# Editing a nanobody against a Halopiger DUF7344 protein

The target was a DUF7344 domain-containing protein from Halopiger, possibly one domain of a longer chain. Its site was mostly helical, mixing nonpolar and charged side chains, with strands and loops alongside.

Target sequence: MGDANRLRRDELHRIAANERRRAIVATIRDRGAVTVDELVATVAEREPQPTTSGSIDRRTAIEVELLHVHIPMLRAAGVVDFDPTQRKVTPGKHLERVDELLSEEYALASP

Starting nanobody: QVQLQESGGGLVQPGGSLRLSCIASGRVDRLEFIGWFRQVPGKERTFVSGIFIASGRTYYVNSVKGRFTISRDRAKNTVYLQMNSLKPEDTAVYYCAALEEITGTPYWGQGTQVTVSS

In silico complex, binder last:
């Protein structure tokens, strides 16, 4: 049981390797439970975006990635929980630990 | 509830073309999105292109714009990815992916290998 509660080093590296997953963790830390739509908006605002007509398509691509890749990965690592009926993401048991570790990497890697 | 089956992968030289197909079956009337991801060994799956079912609107990641074209045959519940001007960095397993409307439940196909090599 103790080993099942540990966040593995390779899981942390995978979580940290993607800017959108880092943004999700920070958003959940700051706001608690959020909807997928709210996460999409927050992630989109953090990213550089041309002023062209592609911004709606980019938000939709973010949503598709969140639902297929990021939320499942964070859920499997115990970082978030997901309610598919309400499309709501909530803090998981490892959120605070992962946030602490990511904050240390953010400080070293760049603004 | 939904099954996705890819086909059309293979080995091609740089500059070549392939057309991937994804046939959706089951409760396909509840899908809001269908499209493609790809995965290079040792890396995570990343979004490539997709279609929103109600609007017909398409999206492409920047690295494939102008080279890949996604299209849909509604009568056959099939989505196609025409991949032109292929590069070695396009080498990956390509997965069909779909989202159920309302719940956002994701579905995946089994994948089809695309290899771009001389």
């Amino acid at each position: 049981m103790g080993d099942a509660n540990r966040l593995r080093r390779d899981e942390l590296h995978r979580i940290a390797a993607n800017e959108r997953r880092r943004a999700i963790v920070a958003t959940i830390r700051d706001r608690g439970a959020v909807t997928v739509d709210e996460l999409v908006a927050t992630v989109a605002e953090r990213e550089p975006q041309p002023t062209t007509s592609g911004s709606i398509d980019r938000r939709t691509a973010i949503e598709v990635e969140l639902l297929h890749v990021h939320i499942p990965m964070l859920r499997a690592a115990g970082v978030v929980d997901f309610d598919p009926t309400q499309r709501k993401v909530t803090p998981g048991k490892h959120l605070e630990r992962v946030d602490e570790l990511l904050s240390e990497e953010y400080a070293l890697a760049s603004p | 509830q939904v099954q996705l089956q890819e086909s059309g992968g293979g080995l091609v030289q740089p500059g070549g073309s392939l057309r991937l197909s994804c046939i959706a079956s089951g409760r396909v009337d509840r899908l809001e999105f269908i499209g493609w991801f790809r995965q290079v060994p040792g890396k995570e799956r990343t979004f490539v292109s997709g279609i929103f079912i109600a609007s017909g609107r398409t999206y492409y990641v920047n690295s494939v714009k102008g080279r890949f074209t996604i299209s849909r045959d509604r009568a056959k519940n099939t989505v196609y990815l025409q991949m032109n001007s292929l590069k070695p960095e396009d080498t990956a397993v390509y997965y069909c992916a779909a989202l159920e409307e309302i719940t956002g439940t994701p579905y995946w196909g089994q994948g089809t290998q695309v290899t771009v090599s001389s």

Nanobody residues are numbered sequentially along the chain, and every edit was to the nanobody. All structures, gains, losses and ties described here were computed rather than measured.

The starting design was the first running best. Its framework residues F37, F47 and W108 lay against the target's helical stretch from A61 to V69. CDR2 reached toward the target's D57 and T60, and CDR3 passed over the target's L67 and H68.

1. F33S/Y107F left predicted binding about the same and was not kept. In CDR1, F33 had packed on the target's V64, whereas the small serine only grazed H68. In CDR3, position 107 lost its faint touch on the target's H68. The pose shifted, and the nanobody gained a salt bridge from K65 to the target's D57 but lost A98's backbone hydrogen bond to H68. These changes may have offset each other.

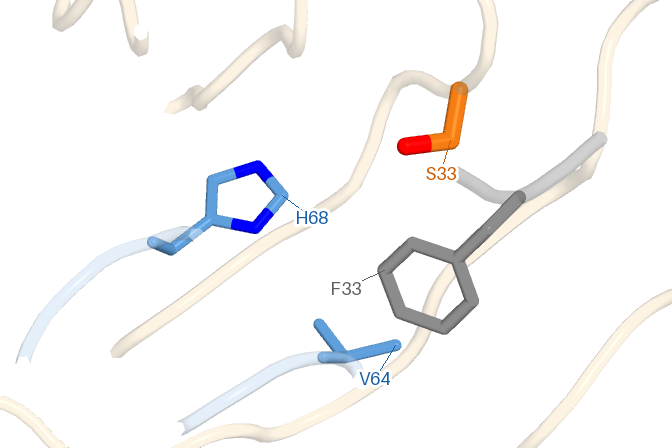
F33S near the target's V64 and H68, with the old side chain gray, the new one orange and target residues blue. Here and below, any dashes link polar atoms that lie close in one sampled model; some don't hold up in repeat predictions, and the text doesn't count them.

2. P106A was predicted to weaken binding greatly. This CDR3 proline had packed on the target's H68, and the variant had no reliable pose. Proline also restricts the backbone, so alanine may have loosened the loop as well as shrinking the contact.

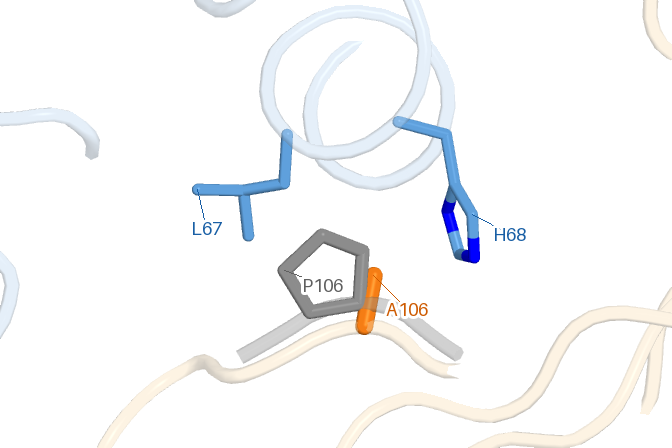
P106A beside the target's L67 and H68, laid onto the earlier pose.

3. Y59F/I102N gave a predicted loss. Y59 in CDR2 had rested on the target's D57, R58 and A61, while I102 in CDR3 had brushed P84 and R87. Phenylalanine removed a hydroxyl near charged residues and asparagine made a nonpolar position polar. With the variant's placement uncertain, either could have been responsible.

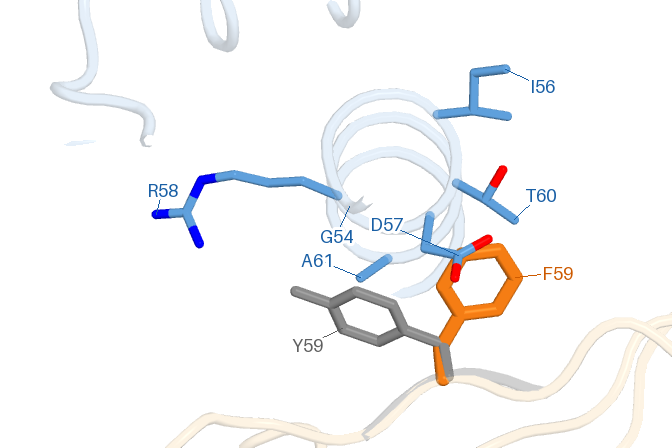
Y59F near the target's D57, R58 and A61, laid onto the earlier pose.

4. With I102T, the modelled interaction got weaker and the pose became uncertain. Isoleucine had only skimmed the target's P84 and R87, so the contacts did not explain the cost of a smaller, more polar residue.

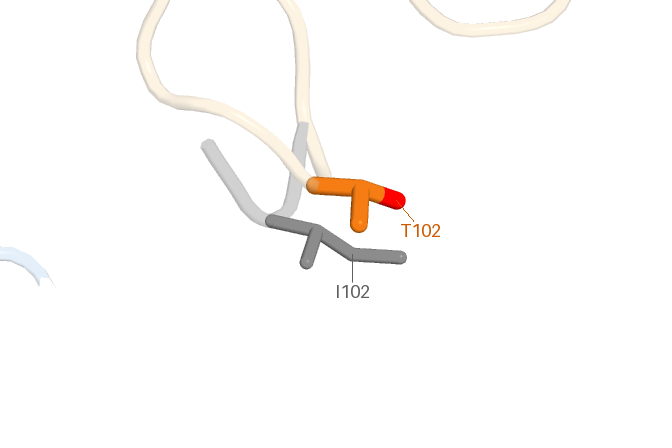
I102T laid onto the earlier pose, with no target residue close enough to draw.

5. L99V brought a large predicted loss. This CDR3 leucine had packed on the target's V64, L67 and H68, and the variant found no dependable pose. Valine is also nonpolar, but shorter and branched next to the backbone, so it probably could not reach across that patch.

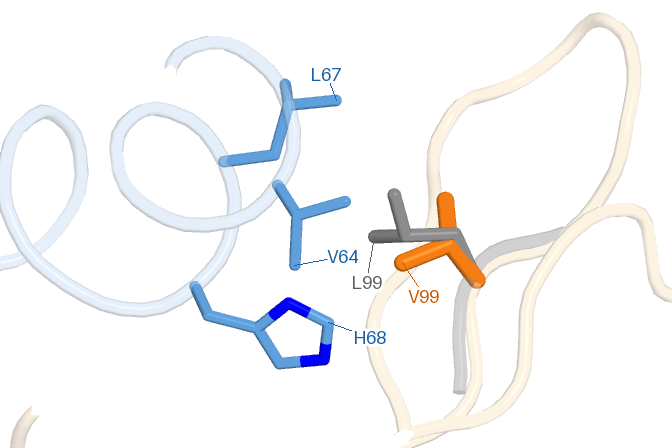
L99V by the target's V64, L67 and H68, laid onto the earlier pose.

6. A98H/Y107P made the modelled interaction much weaker, with no convincing pose. A98 had hydrogen-bonded to the target's H68 through its backbone, and Y107 had lightly touched the same residue. A bulky histidine or a rigid proline could each have distorted this part of CDR3.

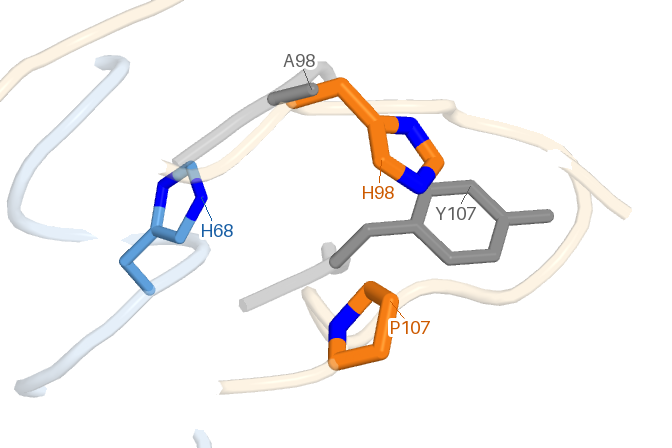
A98H/Y107P around the target's H68, laid onto the earlier pose.

7. P106Y was predicted to weaken binding sharply. Proline's contact with the target's H68 gave way to an unsettled pose. Since a large aromatic ring fared poorly just as alanine had, proline's particular shape and stiffness seemed more relevant than size alone.

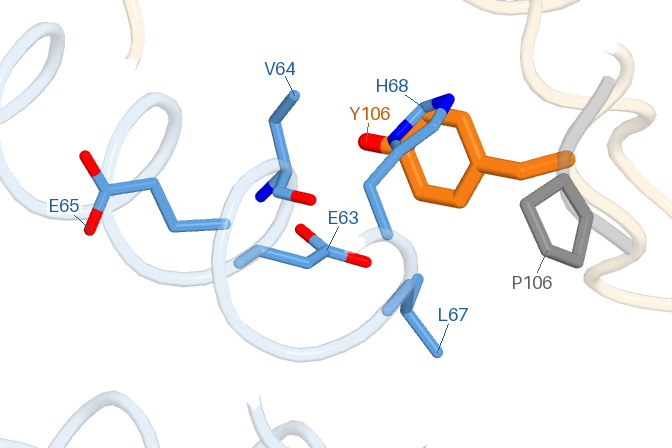
P106Y near the target's V64, L67 and H68, laid onto the earlier pose.

8. T103I produced a steep predicted loss, and the variant could not be placed reliably. This CDR3 threonine had made only glancing contact with the target's P84 and R87. Isoleucine removed a hydroxyl and added bulk, but such light contacts did not account for the result.

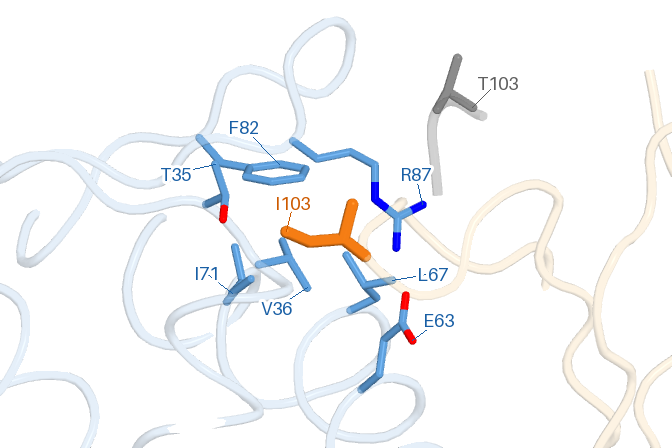
T103I near the target's L67, F82 and R87, laid onto the earlier pose.

9. For R57K/Y59W, modelled binding got weaker and the pose was doubtful. The nanobody's R57 had lain against the target's D57, and Y59 against D57, R58 and A61. Lysine kept the positive charge but changed its shape, while tryptophan enlarged the ring. Their effects on CDR2 could not be separated.

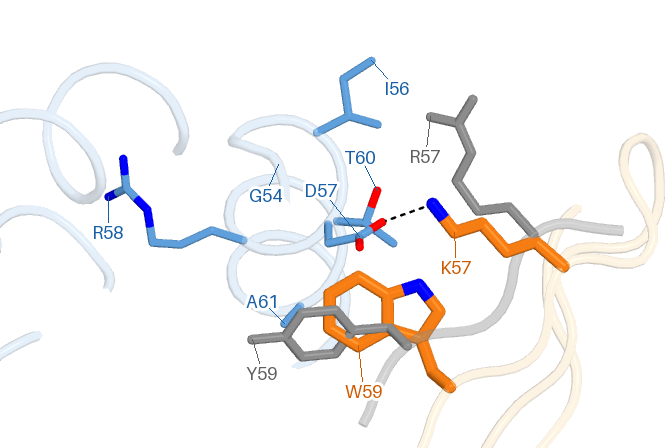
R57K/Y59W near the target's D57, R58, T60 and A61.

10. F33I/A97K led to a large predicted loss, without a trustworthy pose. F33 had packed on the target's V64, and A97 in CDR3 on H68. A long, charged lysine may have fitted poorly in alanine's small space, although the loss of the aromatic ring could also have contributed.

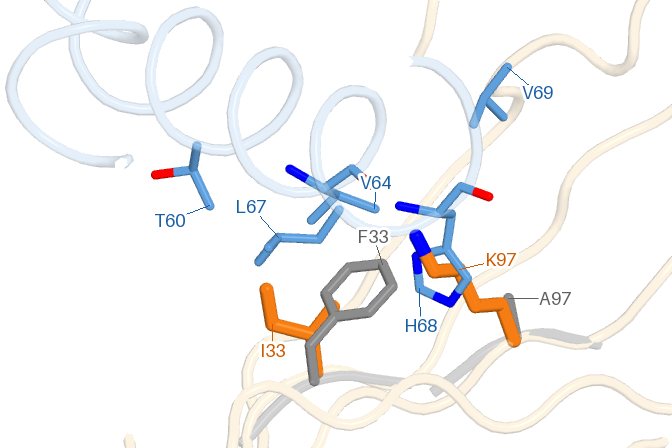
F33I/A97K near the target's V64, H68 and V69, laid onto the earlier pose.

11. Y59E/P106F was predicted to weaken binding severely, and no clear pose emerged. Glutamate put a negative charge where tyrosine had met the target's acidic D57, while phenylalanine replaced the proline lying on H68. Charge repulsion and a disturbed loop were both plausible causes.

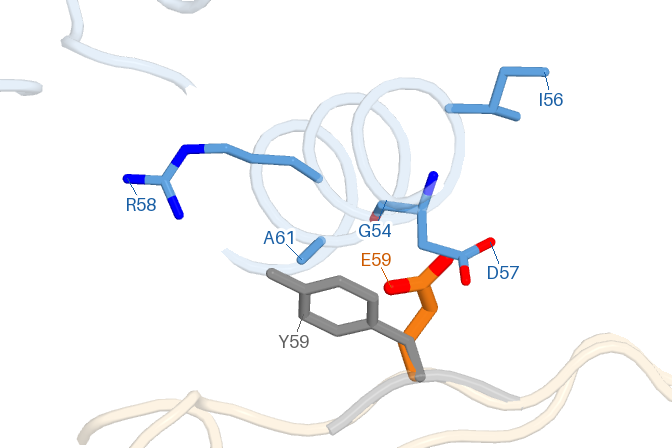
Y59E near the target's D57, R58 and A61, laid onto the earlier pose.

12. Y59N/E101I gave a large predicted gain and became the running best. Tyrosine had packed on the target's D57, R58 and A61, whereas asparagine hydrogen-bonded to D57 and packed on it and T60. A small, neutral hydrogen-bond donor plausibly suited that acidic spot. The nanobody's K65 also formed a salt bridge with D57, while A97 lost its contact with H68. Position 101 in CDR3 had no lasting target contact before or after, but removing its charge could have mattered indirectly, so neither edit could be credited alone.

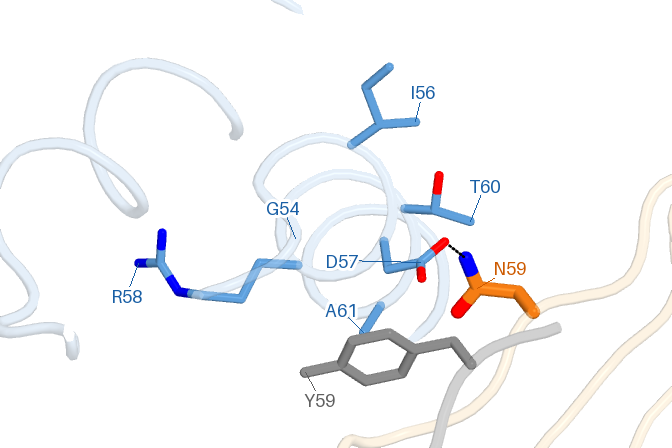
Y59N near the target's D57, R58, T60 and A61.

13. L99K/P106S caused a large predicted loss against the new running best, leaving the pose unresolved. L99 had packed on the target's L67 and H68, and P106 on H68. The edits put a charge and a hydroxyl in place of nonpolar packing, which probably suited this surface poorly.

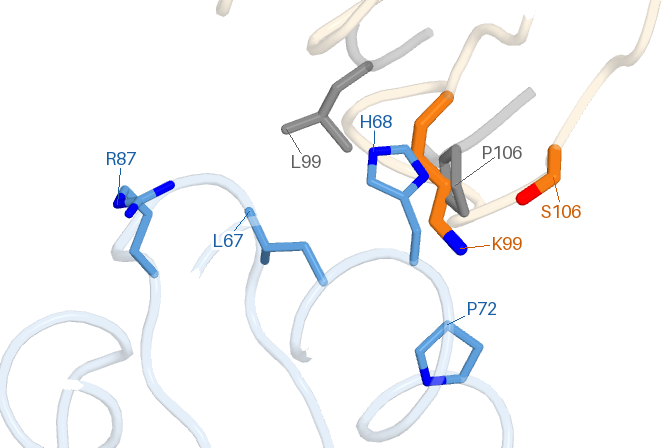
L99K/P106S near the target's L67, H68 and P72.

14. P106A, now made alongside N59 and I101, was predicted to weaken binding, though by less than in variant 2. This time the pose held, and alanine packed on the target's H68 as proline had. Simply touching H68 thus seemed insufficient without proline's ring or backbone constraint.

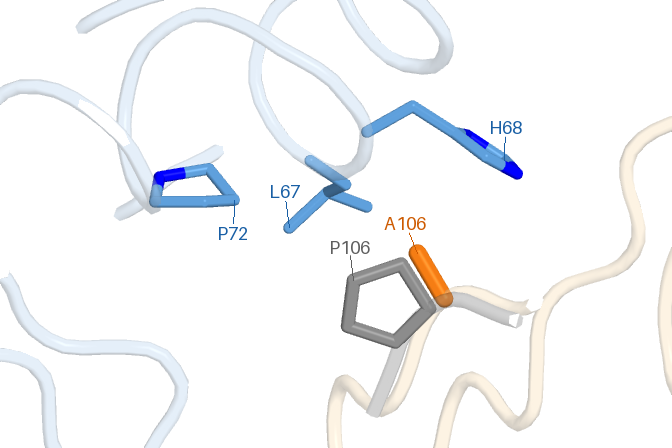
P106A beside the target's L67, H68 and P72.

15. T103L made no appreciable difference to predicted binding and was not kept. Threonine had just brushed the target's P84, while leucine packed on the nonpolar L67 and F82. However, the nanobody's A98 lost its backbone hydrogen bond to H68, which may have cancelled the benefit.

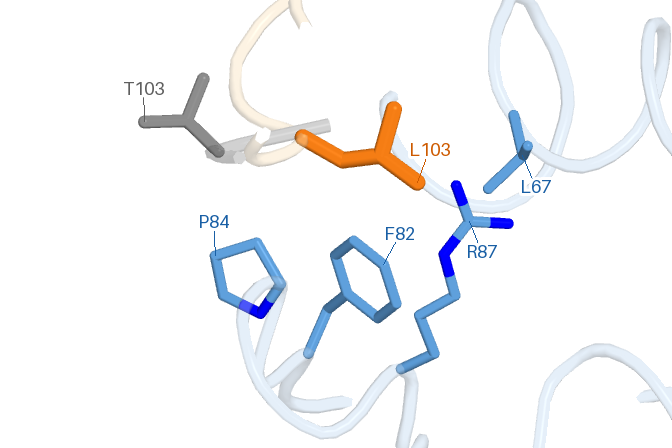
T103L near the target's L67, F82, P84 and R87.

16. G104L was predicted to strengthen binding and became the running best. This CDR3 glycine, with no side chain, had scarcely reached the target's P84. Leucine packed on F82, P84 and R87, probably covering exposed nonpolar surface. Unlike the leucine in variant 15, it did so while preserving the nanobody's A98 hydrogen bond.

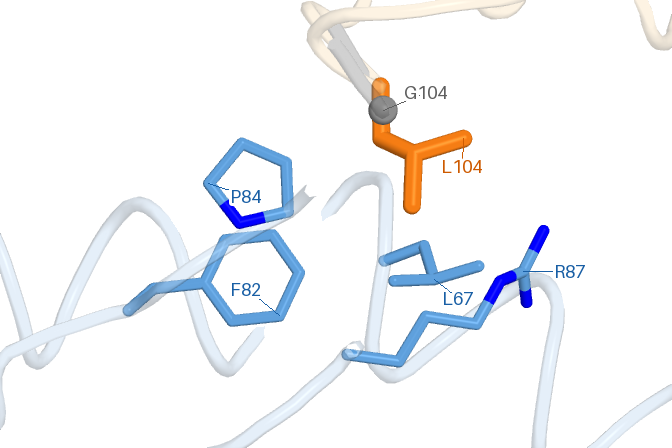
G104L near the target's F82, P84 and R87.

The best design overall carried Y59N/E101I/G104L. It was predicted to bind far more strongly than the start, and its interface was modelled with confidence.

Final nanobody: QVQLQESGGGLVQPGGSLRLSCIASGRVDRLEFIGWFRQVPGKERTFVSGIFIASGRTNYVNSVKGRFTISRDRAKNTVYLQMNSLKPEDTAVYYCAALEIITLTPYWGQGTQVTVSS

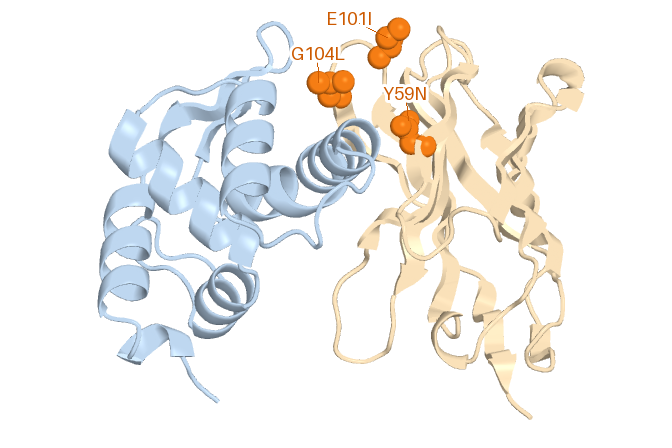
The final complex, with the target pale blue, the nanobody pale orange and side chains that differ from the start as orange spheres.

The predictions favored a binder that packs closely around the target's H68 and the neighboring V64, L67 and V69. In the nanobody, that meant leucine at 99 and proline at 106, along with small alanines at 97 and 98 and a backbone hydrogen bond from A98. The aromatic F33, F37, F47 and W108 also covered this helical face, although the framework residues were never varied.

Around that core, the models favored nonpolar bulk at position 104, facing the target's F82, P84 and R87. The target's D57 was met by the nanobody's polar N59 and positive K65, an arrangement that arrived together with I101. Salt bridges from the nanobody's E44 to the target's R21, and from E32 to R87, completed the final interface.

The predictions argued against shortening L99, replacing P106, or putting threonine at 102 or isoleucine at 103. More tentatively, since these came in paired edits, they disfavored bulk at 97 and 98, a charge at 99, and an acid or a different aromatic ring at 59. New contacts brought no predicted gain in the variants that gave up the backbone hydrogen bond to the target's H68.